A minibinder against a streptococcal sensor histidine kinase

The target, a Streptococcus sensor histidine kinase or a domain of it: MSVSLTYLSDILLTVDSSLDLDSLSPVTQSTLSMVLRELANNVIKHSKADSCQIRLSRNRGIILEFEDDGCGFKEVTGQELQSIRERLSLVDGDLEILSQSHPTIIRVHLKEGGKA

The starting binder, 66 residues long: PRIRRFTFGLKISLDEDEDDEAYFEVEIEGESDDDDERAGRRMFYFLRPVISDLARERRREFRRRR

A model of the two together, with the target as the first chain:
């Protein structure tokens, strides 16, 4: 027996991954987690997105692509993503804005051992 | 490498006595197996902080609009 849930909305996270999380160093895992938290927070805070798509893969390092289906960031600025860029600088990572809106697509690249 | 699609859902309760409901599904061609389910569970735990943050922010948005 379940009570009918009264809820604001479904939030759906779709993750397409070809990446084995257990193959990542603890630093890489922590960095990905913190970046994802900041990206998701910005989507909910600044958009009406009900779903987010995350894509994880390995291509000369680790590629994380984050995409929302809502209004996205109105006009993405360095300030709105500054905390993410600062964290990435500590591990020599990169952030690109592939699409500013409808949908917002952000790509993060983390270097993983080997040459920078 | 094989691409797996995980869908994580979160139903955010408006009832203070009820917990939010989180779930996940694995979507691949054909039937999923134990390894796919294990990978989904691993990803769910990895994303748990993200899911929690999303729930908190959505509740704040709802309260502001009332």
């Amino acid at each position: 027996m379940s009570v009918s849930l009264t809820y604001l909305s479904d939030i759906l996270l779709t993750v397409d991954s070809s990446l084995d999380l257990d193959s990542l160093s603890p630093v890489t895992q922590s960095t990905l987690s913190m970046v994802l938290r900041e990206l998701a927070n910005n989507v909910i805070k600044h958009s009406k997105a009900d779903s987010c798509q995350i894509r994880l893969s390995r291509n000369r390092g680790i590629i994380l692509e984050f995409e929302d289906d809502g209004c996205g960031f109105k006009e993405v600025t360095g300030q709105e993503l500054q905390s993410i860029r600062e964290r990435l600088s500590l591990v020599d990572g990169d952030l690109e804005i592939l699409s500013q809106s409808h949908p917002t697509i952000i790509r993060v690249h983390l270097k993983e051992g080997g040459k920078a | 490498p094989r691409i797996r699609r995980f869908t994580f859902g979160l139903k955010i309760s408006l009832d203070e006595d009820e917990d939010d409901e989180a779930y996940f599904e694995v979507e691949i061609e054909g039937e999923s197996d134990d390894d796919d389910e294990r990978a989904g569970r691993r990803m769910f735990y990895f994303l748990r902080p993200v899911i929690s943050d999303l729930a908190r922010e959505r509740r704040r948005e709802f309260r502001r609009r009332r």

The site has two parts. The binder's first strand pairs, backbone to backbone, with a stretch of the target running from T6 to S17. The binder's helix lies across a neighboring, largely nonpolar surface that includes target L21, L32, L36, A40 and I44, with salt bridges to target D22, R37 and D50. All structures and effects on binding described here come from computation, and none from experiment.

The first round brings G9T+V50F+F62Y, and the predicted affinity for the target rises. On the binder's helix, V50 rests against target L36 and R37, whereas the larger F50 reaches a hydrophobic pocket lined by L13, L36, A40, I44, I54 and F66. Binder T9, like the glycine before it, only grazes the target, and Y62 loses the contact F62 makes with target L8. Filling the pocket is the likeliest source of the gain, though it is not tested alone. This variant becomes the current lead.

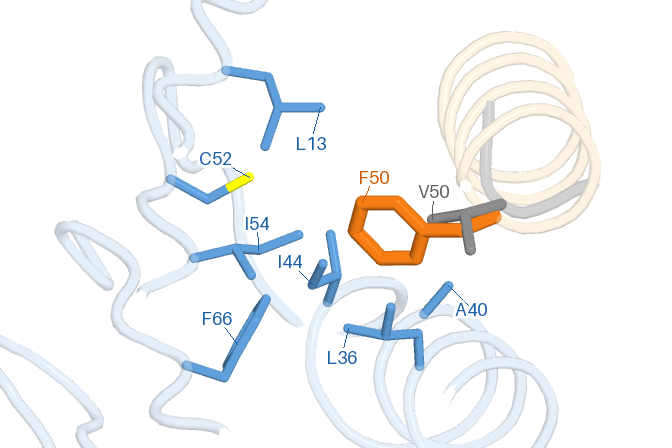
V50F beside target L13, L36, A40, I44, I54 and F66, with the old side chain gray, the new one orange and target residues blue. Each close-up shows one of several predicted models, with close polar atoms joined by dashes; the description keeps to bonds found in a majority of the models.

In round two, E16V+L47K+F50W is computed to be strongly negative for binding relative to the current lead. No reliable pose emerges, so only the old contacts offer clues. Binder L47 sits at the fringe of target L13, V15, L36 and I54, where a lysine would bring charge into oily surroundings. That is a plausible cause, but the changes at binder loop position 16 and pocket position 50 cannot be separated from it.

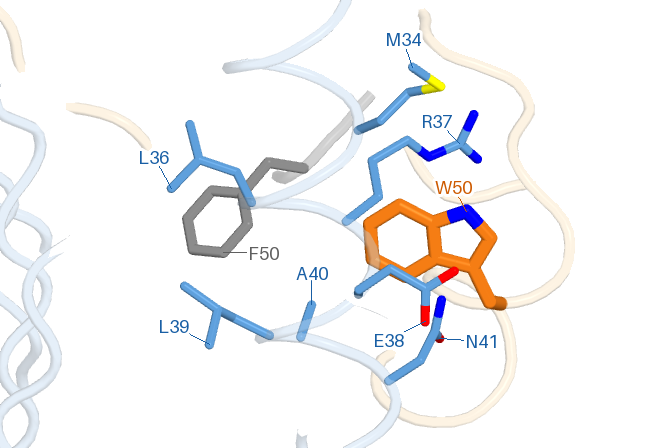
F50W shown with target L36, R37, A40 and N41.

Swap in K11Q+E16S+F46S for round three and the design ends up a much weaker binder in the prediction, again without a dependable pose. Binder K11 and E16 have little hold on the target at this stage, while F46 spreads its ring over target L21, Q29, L32 and S33. A small, polar serine could not cover that patch, making F46S the main suspect.

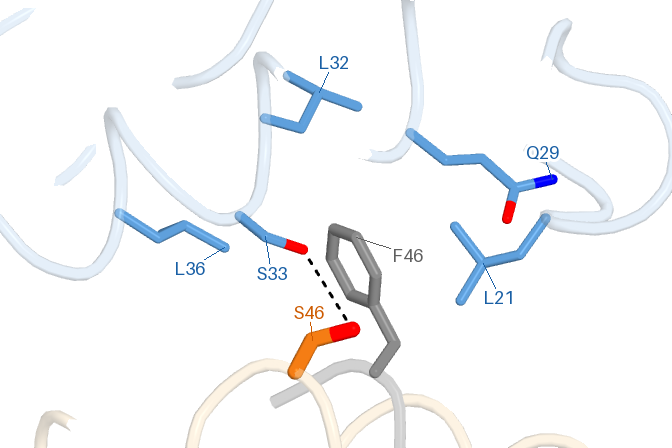
F46S with target L21, Q29, L32, S33 and L36.

As for L10I+K11R+L14V+E18D in round four, the binder is predicted to hold the target more tightly. Binder I10 keeps its backbone hydrogen bond to target I11, R11 now lies against target Y7, and V14 pairs with target T6 while still touching L8. Binder D18 makes no lasting contact. Nearby, binder E16 gains a hydrogen bond to target T6, and binder Y23 meets target L5. Isoleucine and valine favor strand conformations, which may steady the pairing. All four mutations are carried forward.

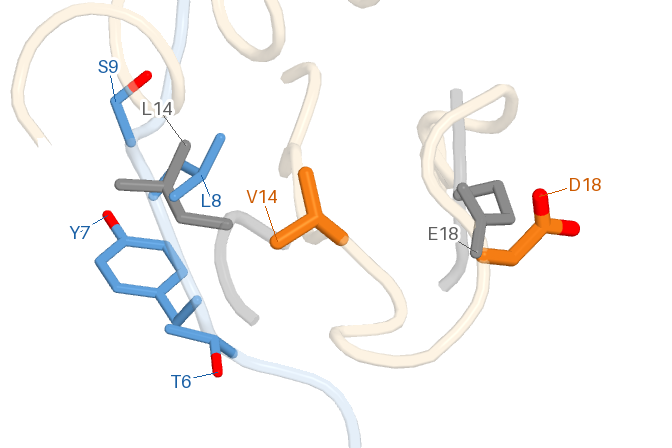
L14V+E18D with target T6, Y7, L8 and S9.

Should the binder carry R5H+I12T+F50W+D53Q, as in round five, its affinity is expected to hold about steady. Binder H5 and Q53 give up salt bridges to target D16 and R37, but hydrogen-bond to D16 and N41 respectively. Binder T12 trades packing on target I11 for extra hydrogen bonding to S9. W50 fits the pocket and extends to target C52 and F66, so tryptophan alone is unlikely to explain round two. Gains and losses may cancel, and the current lead stays.

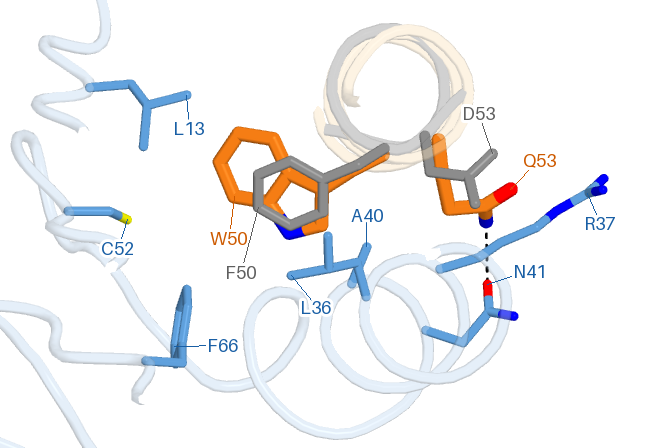
F50W+D53Q with target L13, L36, R37, A40, N41, C52 and F66.

With R5F+F50W+I51S+Y62M in round six, predicted affinity falls sharply and no trustworthy pose is found. Since W50 has just been accommodated, suspicion turns to its companions. Phenylalanine at binder position 5 can form neither a salt bridge nor a side-chain hydrogen bond with target D16. Serine at 51 removes the nonpolar side chain that covers target L13, and methionine replaces a ring that, in the current lead, rests on target L8.

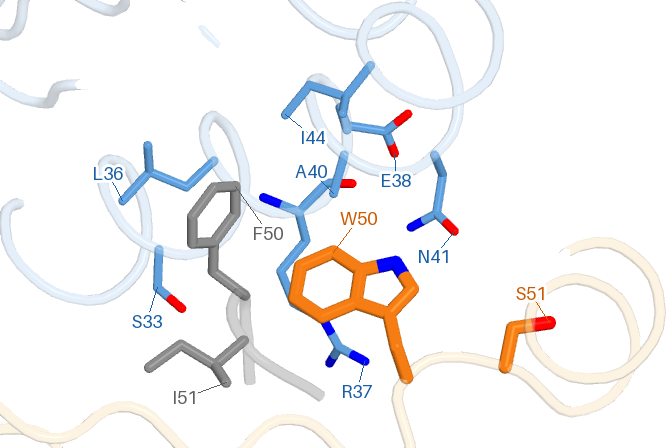
F50W+I51S with target L36, R37, A40, N41 and I44.

Round seven tests I3R, which computes as essentially flat for binding. Binder I3, in the loop before the first strand, leans on target D16. The arginine forms no salt bridge with that acid and merely brushes target S17 and S18. The original contact seems to contribute little, and the mutation is not kept.

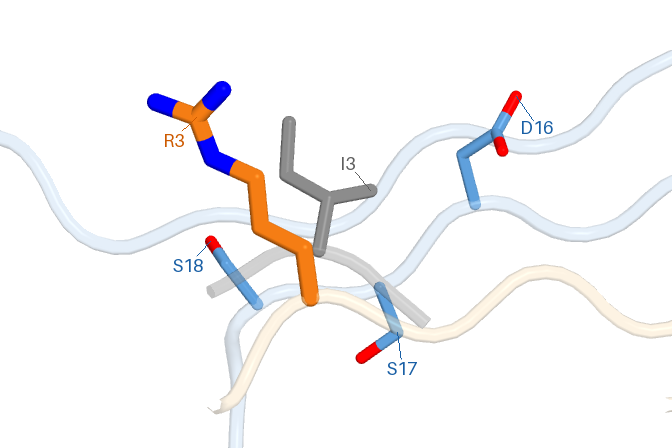
I3R near target D16, S17 and S18.

Put in R2D+F8Y+E61R for round eight and the modelled binder ends up far weaker. Binder F8 pairs with target L13 and packs against L13 and V15. Y8 pairs with V15 instead and leaves L13, suggesting that the strand slips, perhaps because a hydroxyl is unwelcome in this nonpolar spot. Binder R61 gains hydrogen bonds to the backbone of target K48 and A49, but binder R60 ends up near the like charge of target K45. Binder position 2 remains peripheral.

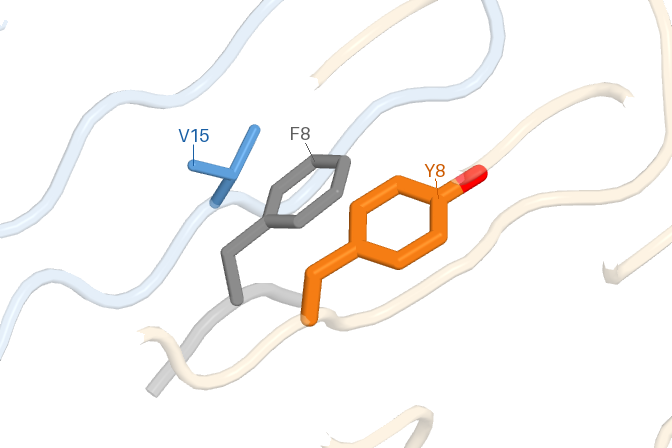
F8Y beside target V15.

In round nine, with F50L+L54F+R58T+R59H, the binder is predicted to grip the target more loosely. Binder L50 still touches target L36 and A40 but falls short of L13 and I44. Binder T58 settles on target L8, giving up the arginine's hydrogen bonds to S9 and the A49 backbone and its packing on I11. Binder F54 and H59 keep their predecessors' contacts. An underfilled pocket and the lost polar links probably both count.

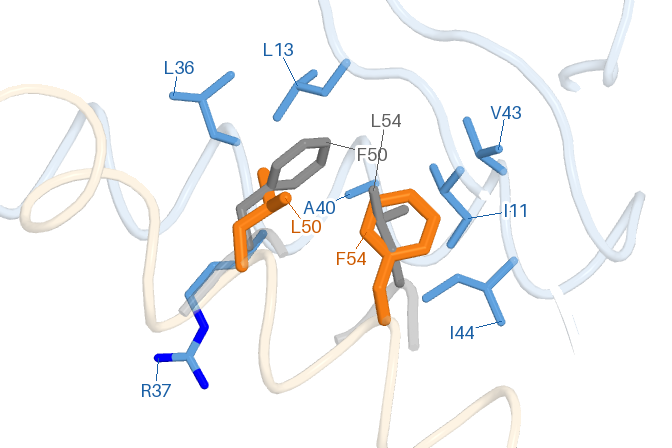
F50L+L54F with target I11, L13, L36, A40 and I44.

Should the binder carry R59A, the mutation of round ten, its computed affinity will rise. Arginine and alanine at this helix position both only skim target L8, so the contacts do not explain the gain. Alanine's strong helix preference might play a part. The variant becomes the current lead.

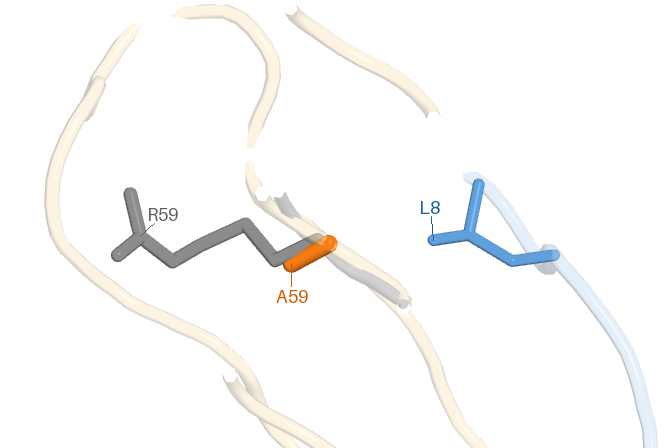
R59A near target L8.

With I10D in round eleven, predicted affinity drops steeply. Binder I10 pairs with the backbone of target I11 and nestles against I11 and L13. Aspartate finds a hydrogen bond to target S9 but loses the backbone pairing and the L13 contact, and binder I12 loses its own backbone bonds to target L8 and S9. A charged residue with little taste for strands apparently loosens this whole segment.

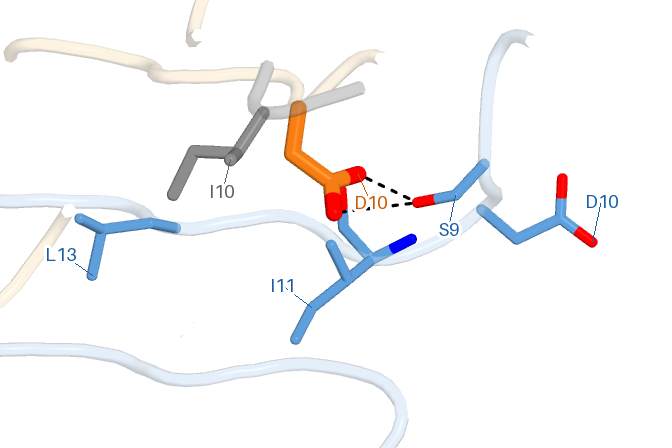
I10D with target S9, D10, I11 and L13.

Round twelve sets F6Y+P49R+E57K against the current lead, and the computed outcome is roughly neutral. Binder Y6 keeps both pairing and packing with target V15, so a hydroxyl seems tolerable here. Binder R49 still lies on target R37, despite their like charges, and binder K57 exchanges contact with target K45 for a hydrogen bond to the I44 backbone. Some helix packing on target I44 and L56 is lost, and the mutations are set aside.

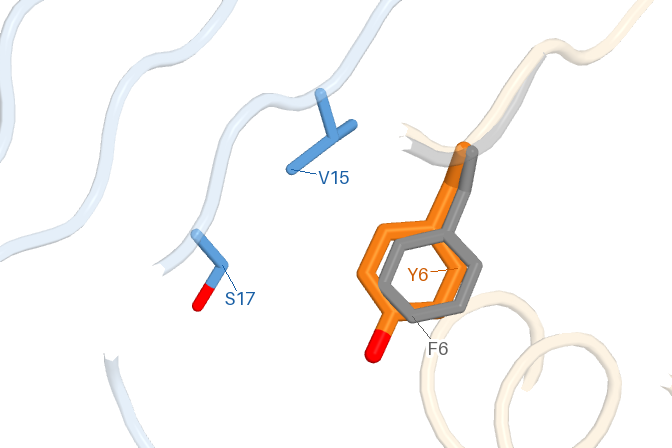
F6Y beside target V15 and S17.

Swap in M43I for round thirteen and the design is predicted to bind much like the current lead. The shorter isoleucine retains target V15 and L21 but no longer reaches L56. Meanwhile binder F46 picks up target L36 and binder L47 picks up target I54, while binder F6 lets go of V15. The hydrophobic cluster seems able to repack, and methionine stays.

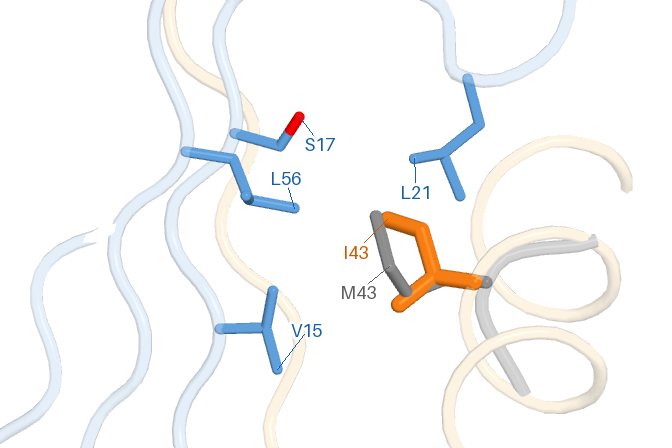
M43I with target V15, S17, L21 and L56.

As for R11Q in round fourteen, the modelled binder holds the target about as tightly as before. Glutamine gives up binder R11's contact with target Y7 and only just reaches S9 and D10. That contact therefore looks dispensable, and glutamine here is an unlikely cause of the loss in round three. The current lead is unchanged.

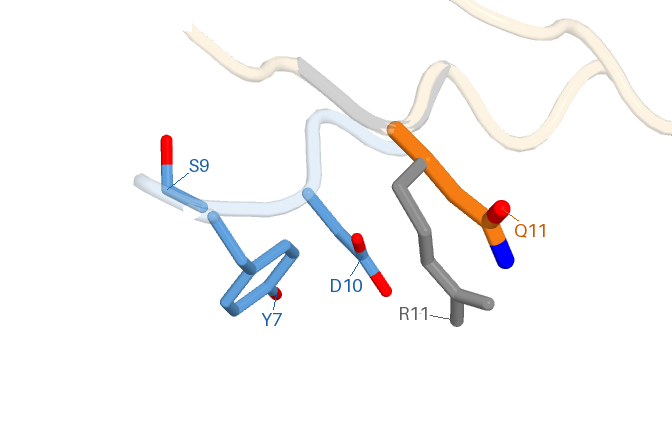
R11Q with target Y7, S9 and D10.

Should the binder carry E16V, as in round fifteen, its affinity is expected to fall. Binder E16 packs against target T6 and hydrogen-bonds to it. Valine's side chain cannot make that bond and ends up barely in reach of target S4. Because the mutation is made alone, it suggests that the glutamate helps fasten this end of the strand.

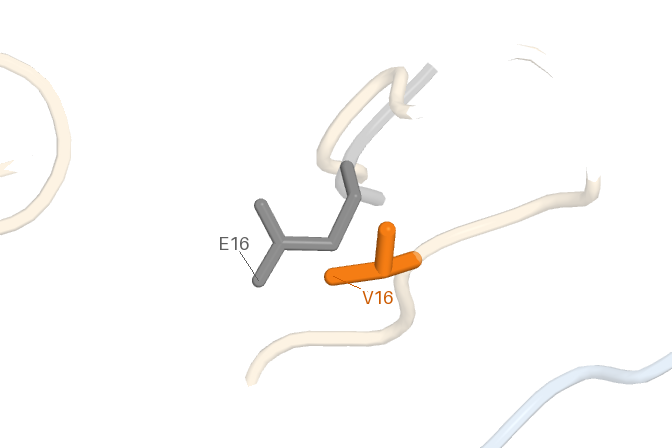
E16V, with no target residue close enough to be drawn.

With I3H+E16H+L54I in round sixteen, predicted affinity declines. Binder H3 adds a hydrogen bond to target D16, but binder H16 loses the link to target T6, as valine does. On the binder's helix, isoleucine at 54 keeps only target I44, where leucine also covers I11 and A40. Either loss could contribute.

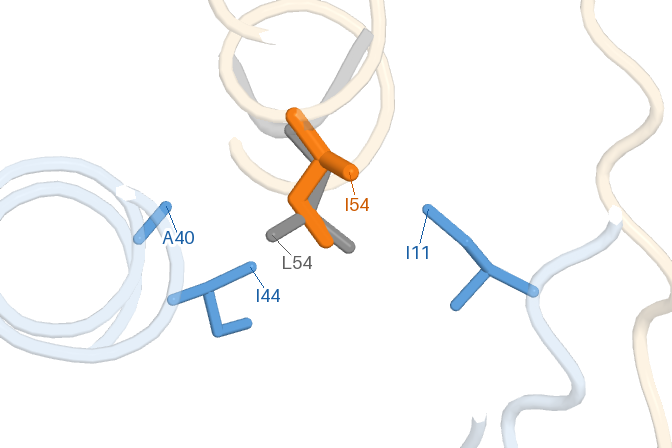
L54I with target I11, A40 and I44.

Round seventeen compares F6S+E16Q+A59E+Y62I with the current lead, and the computed outcome is strongly negative for binding. The pose shifts: binder S6 pairs with target S17 rather than V15, binder F8 with V15, and binder I10 with L13, so the strand has slid by two residues. Binder Q16 moves to target Y7, I62 moves to target S9, and E59 has no stable partner. Losing the ring that rests on V15 may permit the slide, though no variant isolates it.

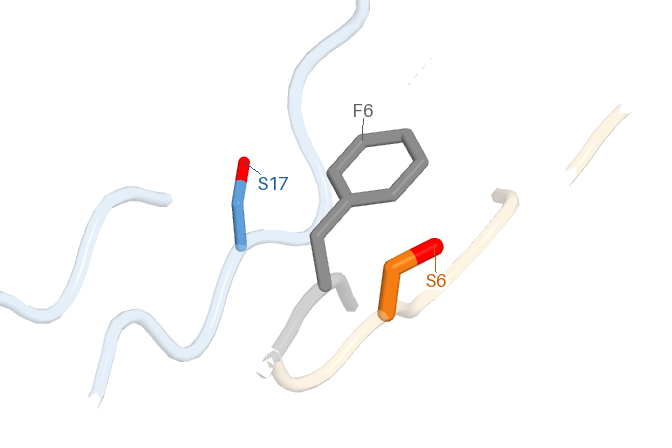
F6S beside target S17.

The best design overall is the lead from round ten, with a confidently modelled interface and far better predicted binding than the start. It carries G9T+L10I+K11R+L14V+E18D+V50F+R59A+F62Y.

Its sequence: PRIRRFTFTIRISVDEDDDDEAYFEVEIEGESDDDDERAGRRMFYFLRPFISDLARERAREYRRRR

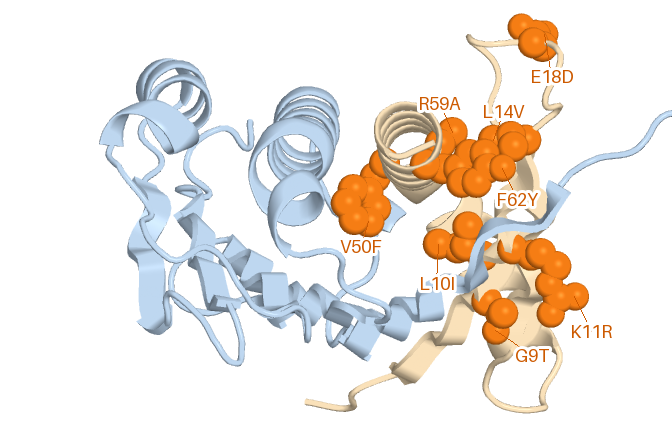
The final complex, with the target pale blue, the binder pale orange and side chains that differ from the start as orange spheres.

For this target, the predictions favor a strand held in register by nonpolar side chains: an aromatic ring at binder position 6 over target V15, phenylalanine at 8 over L13 and V15, and isoleucine at 10 over I11 and L13. At the strand's ends, they favor binder E16 bonded to target T6 and a polar partner for target D16 at binder position 5.

On the binder's helix, they favor a large aromatic at 50 in the pocket of target L13, L36, A40 and I44, phenylalanine at 46 over L21 and L32, and hydrophobic residues at 43, 47, 51 and 54. Binder R58 supplies hydrogen bonds at the rim, and alanine is preferred to arginine at 59. Binder positions 3 and 11 appear forgiving.

The clearest things to avoid are aspartate at binder position 10 and valine at 16. On the weaker evidence of combined mutations, the predictions also disfavor serine at 6, 46 or 51, tyrosine at 8, lysine at 47 and a smaller side chain at 50.